# Designing a Minibinder for an Aeromicrobium NERD Domain-Containing Protein

The surface covered by this binder is built from helices, a short stretch of strand and neighboring loops, and it mixes hydrophobic side chains with acidic and basic ones. It belongs to a NERD domain-containing protein from Aeromicrobium. The binder has 63 residues and approaches it with two helices.

Target sequence: MSRRNVRSVDPLSRPRLRVVQGEAPEPTEAPPERSDATDVLAGTLIDAFGDRVLFLFHRRLAGQTGDLPIIAVTAAGVHLVEPRSYPGKKVRASRDGSTFVIGGVRHTRIAEQMQQHAEALQATVSTGPIADATVHTSYCFVDGDLPLRPLEVGGVRVLSVRSTLRRLRAGGSLDERQVEALHRDLSRRLVRS

Starting binder: PEKMKKGETEEEFRIRLLGKASREITVYAEQASYARDQGNKKLLAKAEAKYNAAVAEYNRLMQ

This is the structural model for those sequences.
Amino acid sequence: MSRRNVRSVDPLSRPRLRVVQGEAPEPTEAPPERSDATDVLAGTLIDAFGDRVLFLFHRRLAGQTGDLPIIAVTAAGVHLVEPRSYPGKKVRASRDGSTFVIGGVRHTRIAEQMQQHAEALQATVSTGPIADATVHTSYCFVDGDLPLRPLEVGGVRVLSVRSTLRRLRAGGSLDERQVEALHRDLSRRLVRS
Amino acid sequence: PEKMKKGETEEEFRIRLLGKASREITVYAEQASYARDQGNKKLLAKAEAKYNAAVAEYNRLMQ
């Protein structure tokens, strides 16, 4: 019917005219699928590291449909971190270790998507200036009940916030120039989601 | 404030400070972009302040 998305004309700040289109700004069906877990973890990482770890947030690989919420570049290489939030839920693996079981509910797509993203990110790194840099993967559950024993799902470690911080602090073989070059290359080649 | 290291020339010091400022510009630009996209006004204000300070320091060093 009527779209009311028009540029307004504020009489005091002439000369703009606002034309209103549509009856409501429809919240688009492409909602911001941004996880609150990403906000929690990103804030924690920024506060903990400042400029000592180089981050990229909400990036996408060519040919992939999903968001890479947090990438960190350290002396150990490139870390792909998938934050998750399931307050009050037990976080476990299926019997064969291939999928998540969270609060008793099987979640098959989480590990499938991580595998796809990790492979594509490694391929991207392998064509860049530090071709031998390792892509490290992890999930970070900002809440939820993780087992005391180390947990892996689909071969990817499942970490608490504290364990994620510890992992990102670990050293490695890349010097500062290599870390900066790797981050600059990925920043240019990974589009914002 | 950074101070010259023993045995460091003035030119080496300036290059090191430029490198530090350049890294900070990169870091805080990413944080600001993230904060803006998320609507996180507190983080955005912090990141923009640090970004602007890094740019000012870079420009000072370049004269």

All structures and outcomes here are computed predictions of the interface, not measurements. Each trial changes the parent, meaning the best binder so far, and is compared with it.

## 1. Q31K

Binder Gln31, in the first helix, rests against target Ile46. Once Q31K is introduced, the predicted interaction weakens sharply. No reliable bound structure emerges, perhaps because a charge is poorly tolerated beside this hydrophobic side chain.

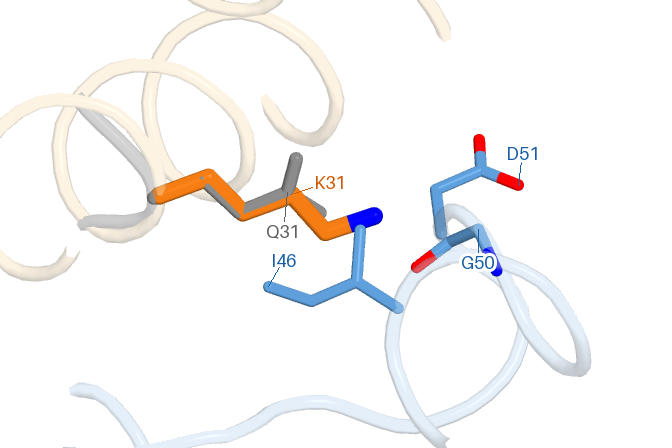
Q31K overlaid on the parent's pose near target Ile46, Gly50 and Asp51, with the old side chain gray, the new one orange and target residues blue. Each close-up shows one of several predicted models, with close polar atoms joined by dashes; a bond that most other predictions lack is treated as absent in the text.

## 2. Q38R

Binder Gln38, at the end of the first helix, lies against target Arg34. For Q38R, the result is a large gain in predicted binding. The binder shifts, its arginine forms a salt bridge with target Asp39, and its Ser33 gains a hydrogen bond to target Arg192. Both links probably help. This variant becomes the parent.

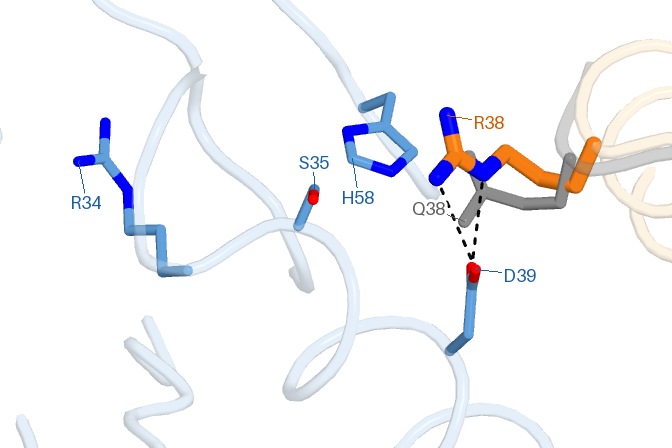
Q38R beside target Arg34, Ser35, Asp39 and His58.

## 3. Y34W

Tyr34, in the binder's first helix, hydrogen-bonds to target Asp39 and contacts target Ala42, Phe57 and His58. Predicted affinity for Y34W falls steeply. In a shifted pose, tryptophan touches target Thr38, Phe57 and His58 but loses Asp39 and Ala42. The larger ring, lacking a hydroxyl, seems a poor match for this partly polar site.

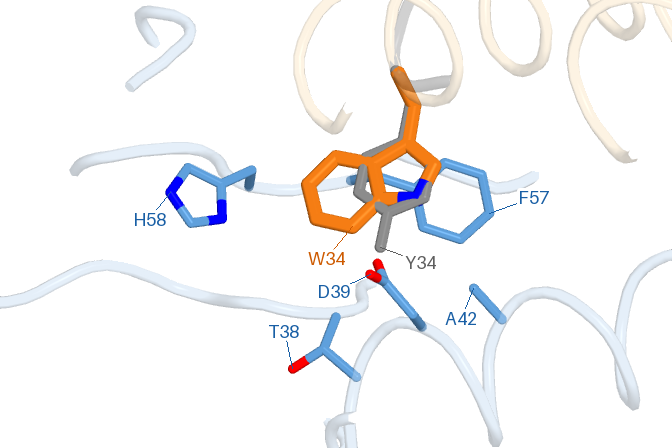
Y34W near target Asp39, Ala42 and Phe57, with the parent overlaid on the new pose.

## 4. V27K

Val27, midway along the binder's first helix, sits against target Asp51. With V27K, modelled binding declines greatly. The prediction settles on no dependable pose. Although an acid is nearby, so is target Leu54, and a long, charged side chain may not fit there.

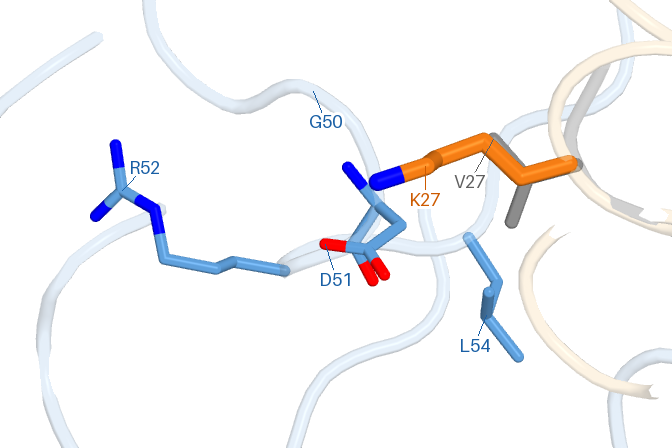
V27K overlaid on the parent's pose near target Asp51 and Leu54.

## 5. Q31I and R38T

Binder Gln31 contacts target Ile46, while binder Arg38 pairs with target Asp39. With Q31I and R38T together, predicted binding improves.

Ile31 reaches both Ile46 and Phe57 of the target, whereas Thr38 gives up the salt bridge and only grazes the surface. The binder shifts: its Lys20 gains a salt bridge to target Asp51, while its Val27 leaves that residue and its Arg23 trades a backbone hydrogen bond there for packing. Better hydrophobic packing is a plausible cause, but neither change is tested alone. Both are carried forward.

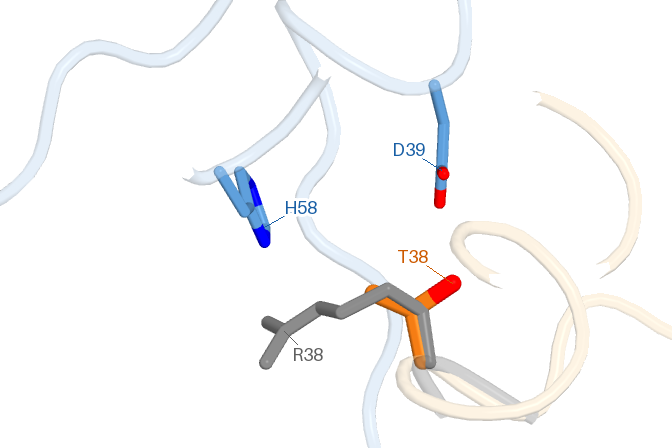
R38T near target Asp39 and His58, with the parent overlaid on the new pose.

## 6. L43Y

Leu43, in the binder's second helix, leans on target Ile46. Once L43Y is introduced, the computed interaction weakens. Tyrosine keeps that contact and adds hydrogen bonds to target Asp47 and the Gly43 backbone. However, the binder moves and its Lys20 loses target Asp51, which may outweigh the local gains.

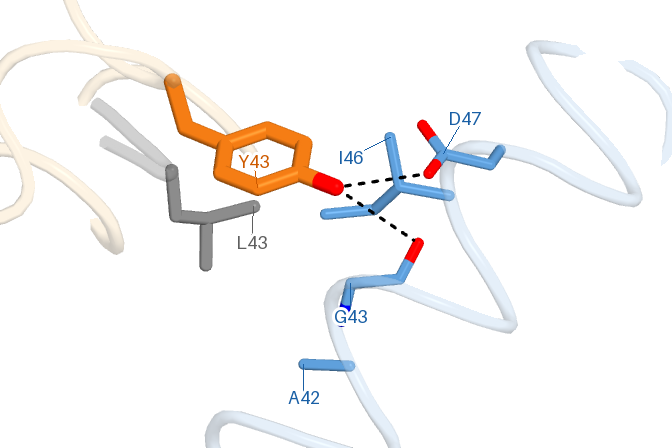
L43Y beside target Gly43, Ile46 and Asp47.

## 7. E30T and V55Y

Glu30, in the binder's first helix, forms salt bridges with target Arg59 and Arg192, hydrogen-bonds to the target's Phe57 backbone and lies against its Leu56 and Phe57. Val55, in the second helix, merely brushes target Ser13. The result for E30T with V55Y is a large loss in predicted binding.

Thr30 touches target Phe55 and Phe57 but makes none of the polar links, and Tyr55 finds no lasting partner. The missing links are the likelier cause, although the two changes are not separated.

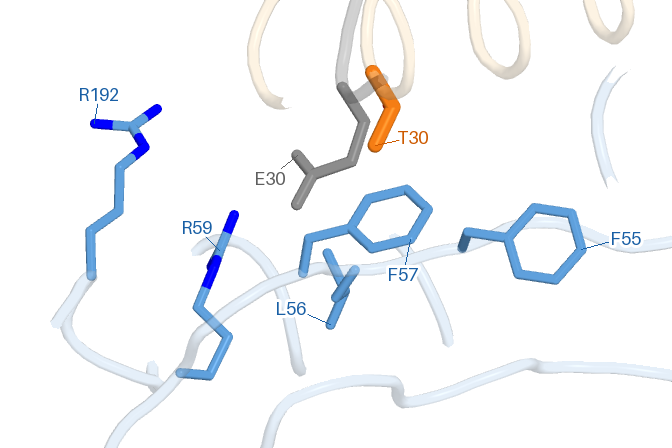
E30T among target Phe55, Phe57, Arg59 and Arg192.

## 8. E30Q

E30Q replaces the binder carboxylate that bridges target Arg59 and Arg192 with an amide. Predicted affinity drops sharply, and no trustworthy complex is obtained. Glutamine has nearly the shape of glutamate, so the negative charge appears to be what matters.

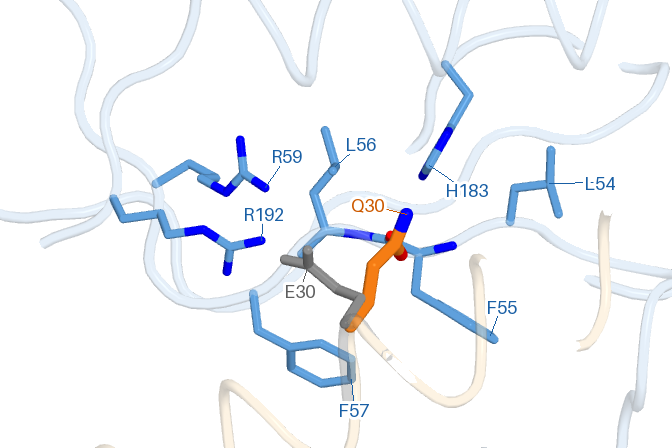
E30Q overlaid on the parent's pose near target Phe57, Arg59 and Arg192.

## 9. L43M

L43M puts a flexible, unbranched side chain where binder Leu43 meets target Ile46. Modelled binding declines. Methionine still touches Ile46, but the binder shifts and, as with tyrosine, its Lys20 loses target Asp51. Leucine's shape may help hold the binder in an orientation that permits this distant salt bridge.

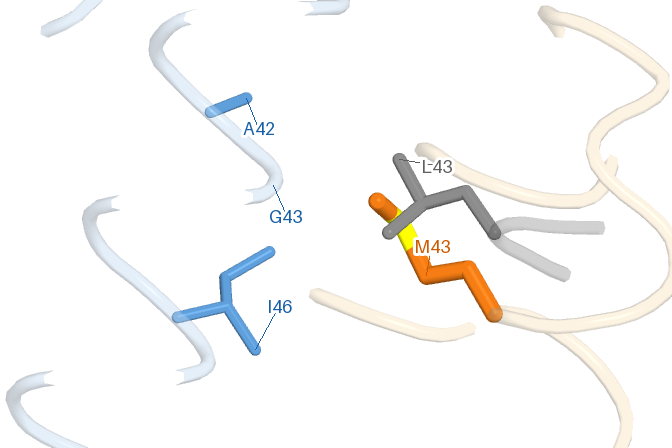
L43M beside target Ala42, Gly43 and Ile46.

## 10. I15N and E30Y

Ile15, early in the binder's first helix, has no regular target contact, while binder Glu30 engages the two target arginines. With I15N and E30Y, predicted binding deteriorates badly, and the binder's placement is uncertain. Losing the charge at position 30 could suffice, though a contribution from I15N cannot be excluded.

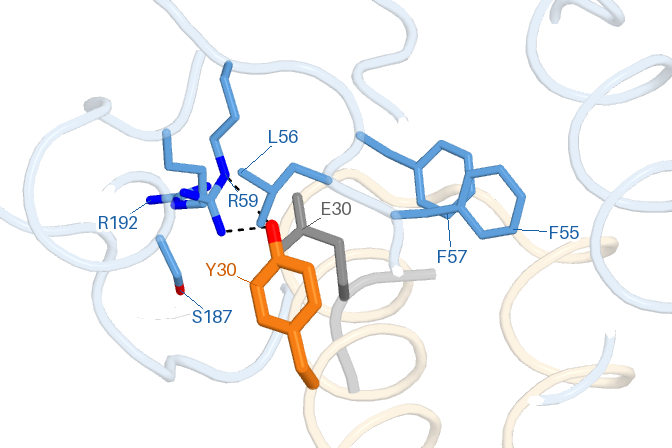
E30Y near target Phe57, Arg59 and Arg192.

## 11. E30N

Binder Glu30 reaches both the target's Phe57 backbone and its arginine pair. Once E30N is introduced, the predicted interaction weakens greatly, again without a reliable pose. Asparagine is neutral and also shorter, so it probably cannot sustain that network.

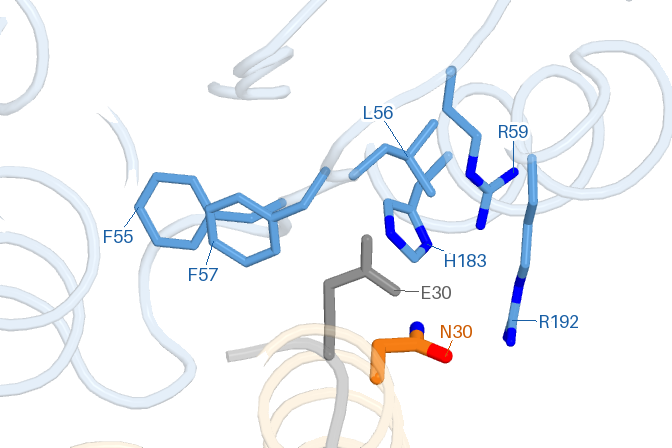
E30N near target Phe57, Arg59 and Arg192.

## 12. R23K

Arg23, in the binder's first helix, forms salt bridges with target Asp51, Glu176 and Glu180 and lies against target Leu54. For R23K, the result is a large loss in computed binding.

In the shifted pose, lysine keeps the Glu176 salt bridge and bonds to the Asp51 backbone, but loses Glu180 and Leu54. Charge alone seems insufficient: arginine's broad guanidinium group can engage several acids at once.

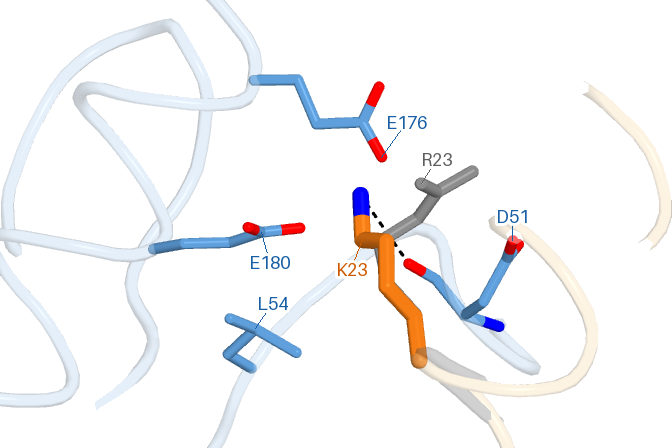
R23K among target Asp51, Leu54, Glu176 and Glu180, with the parent overlaid on the new pose.

## 13. V27I and N52R

Binder Val27 now rests on target Leu54, while Asn52, in the second helix, has no steady partner. Predicted affinity for V27I with N52R falls steeply.

Ile27 adds contact with target Phe55, and Arg52 remains unengaged. The binder shifts, losing packing between its Arg23 and target Asp51 and between its Tyr34 and target Ala42. The extra bulk at position 27 may displace the helix, but this trial cannot assign the loss to either change.

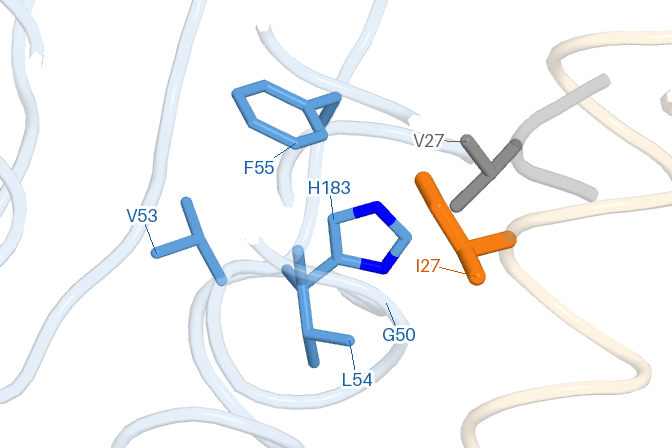
V27I beside target Leu54 and Phe55.

## 14. K20Y and T26N

In the binder's first helix, Lys20 pairs with target Asp51, and Thr26 only skims target His183. With K20Y and T26N, modelled binding declines greatly, and no convincing pose is found. Removing the salt bridge may be responsible, but asparagine is also a poor helix former.

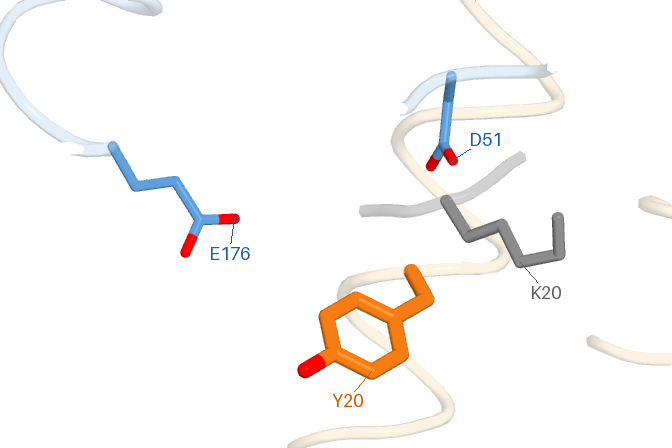
K20Y near target Asp51 and Glu176.

## 15. K41E

Lys41, at the start of the binder's second helix, makes no sustained target contact. With K41E, predicted binding improves. The pose shifts, but glutamate has no steady partner either, so the contacts do not explain the gain. Acidic residues often stabilize the start of a helix, which is one possibility. This variant becomes the parent.

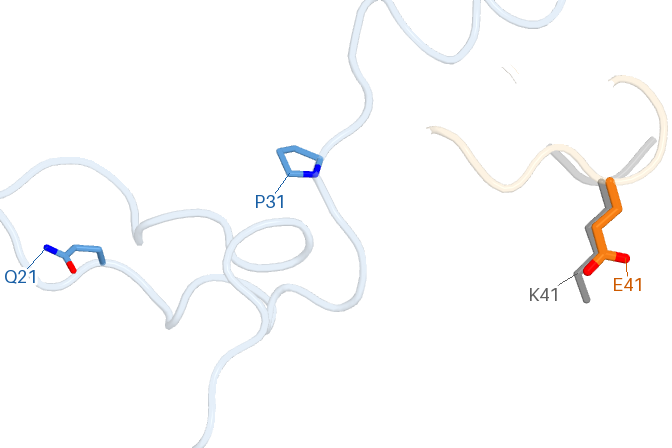
K41E shown with target Gln21 and Pro31.

## 16. E30P and S33A

Binder Glu30 holds target Arg59, Arg192 and the Phe57 backbone, and binder Ser33 also hydrogen-bonds to Arg192. Once E30P and S33A are introduced, the predicted interaction weakens sharply, leaving no credible pose. Together they remove both of these partners of Arg192, and proline probably distorts the helix as well.

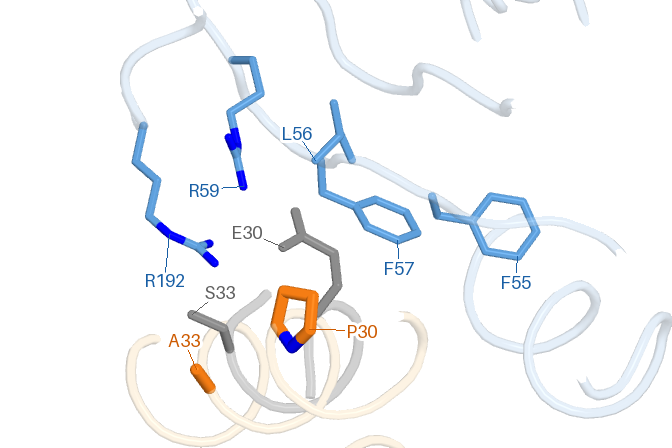
E30P and S33A overlaid on the parent's pose near target Phe57, Arg59 and Arg192.

## 17. R23M and Y34F

Binder Arg23 bridges target Asp51, Glu176 and Glu180, while binder Tyr34 hydrogen-bonds to target Asp39 amid extensive packing. The result for R23M with Y34F is a large loss in predicted binding.

The binder adopts a different pose. Met23 touches target Leu54 and Glu180, and Phe34 touches target Asp39, Ala42 and Phe57, but their salt bridges and hydrogen bonds are gone. Packing apparently cannot replace these links, though each change's share is unknown.

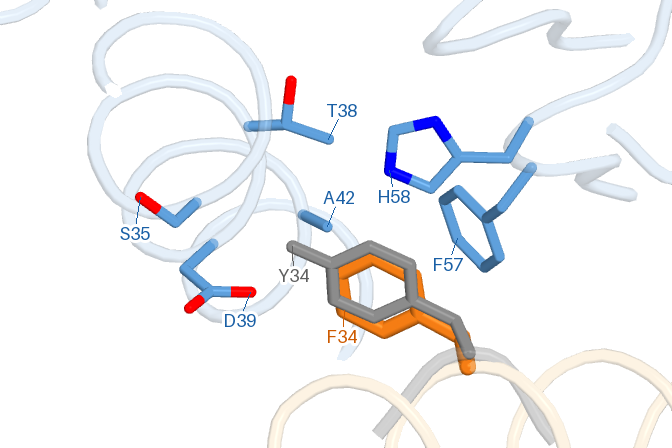
Y34F among target Asp39, Ala42, Phe57 and His58.

## What the target asks of a binder

The best design comes from trial 15. It differs from the start by Q31I, Q38T and K41E, has a confidently modelled interface and is predicted to bind far better.

Final binder: PEKMKKGETEEEFRIRLLGKASREITVYAEIASYARDTGNEKLLAKAEAKYNAAVAEYNRLMQ

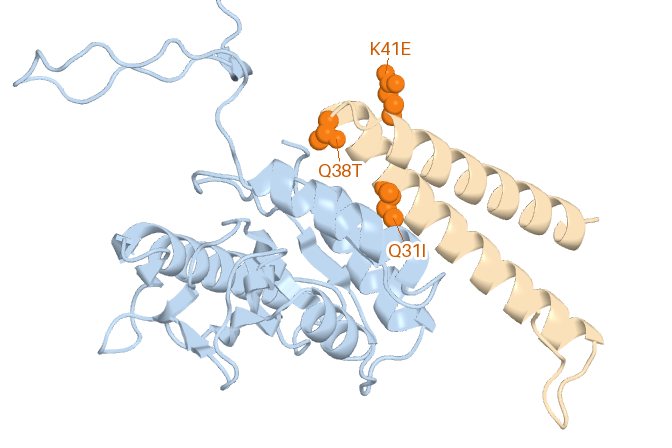
The final complex, with the target pale blue, the binder pale orange and the side chains that differ from the start as orange spheres.

The predictions favor a first helix with two charged anchors. Binder Glu30, supported by Ser33, faces the target's Arg59 and Arg192 site. Binder Arg23, supported by Lys20, faces the acidic cluster of target Asp51, Glu176 and Glu180. Binder Tyr34 supplies both a ring for target Phe57 and a hydroxyl for target Asp39.

Around these anchors, the predictions favor compact hydrophobic side chains: binder Val27 on target Leu54 and Phe55, and binder Ile31 and Leu43 on target Ile46. Binder Lys46 and Lys50 add salt bridges to target Asp47, although neither is varied here. Position 38 appears more tolerant, and glutamate is preferred to lysine at position 41 without a clear contact to explain it.

The predictions argue against neutralizing position 30, replacing Arg23 even with lysine, enlarging Tyr34 to tryptophan, placing lysine at 27 or 31, and exchanging Leu43 for tyrosine or methionine. A new local contact is favored only when the rest of the interface does not pay more for it.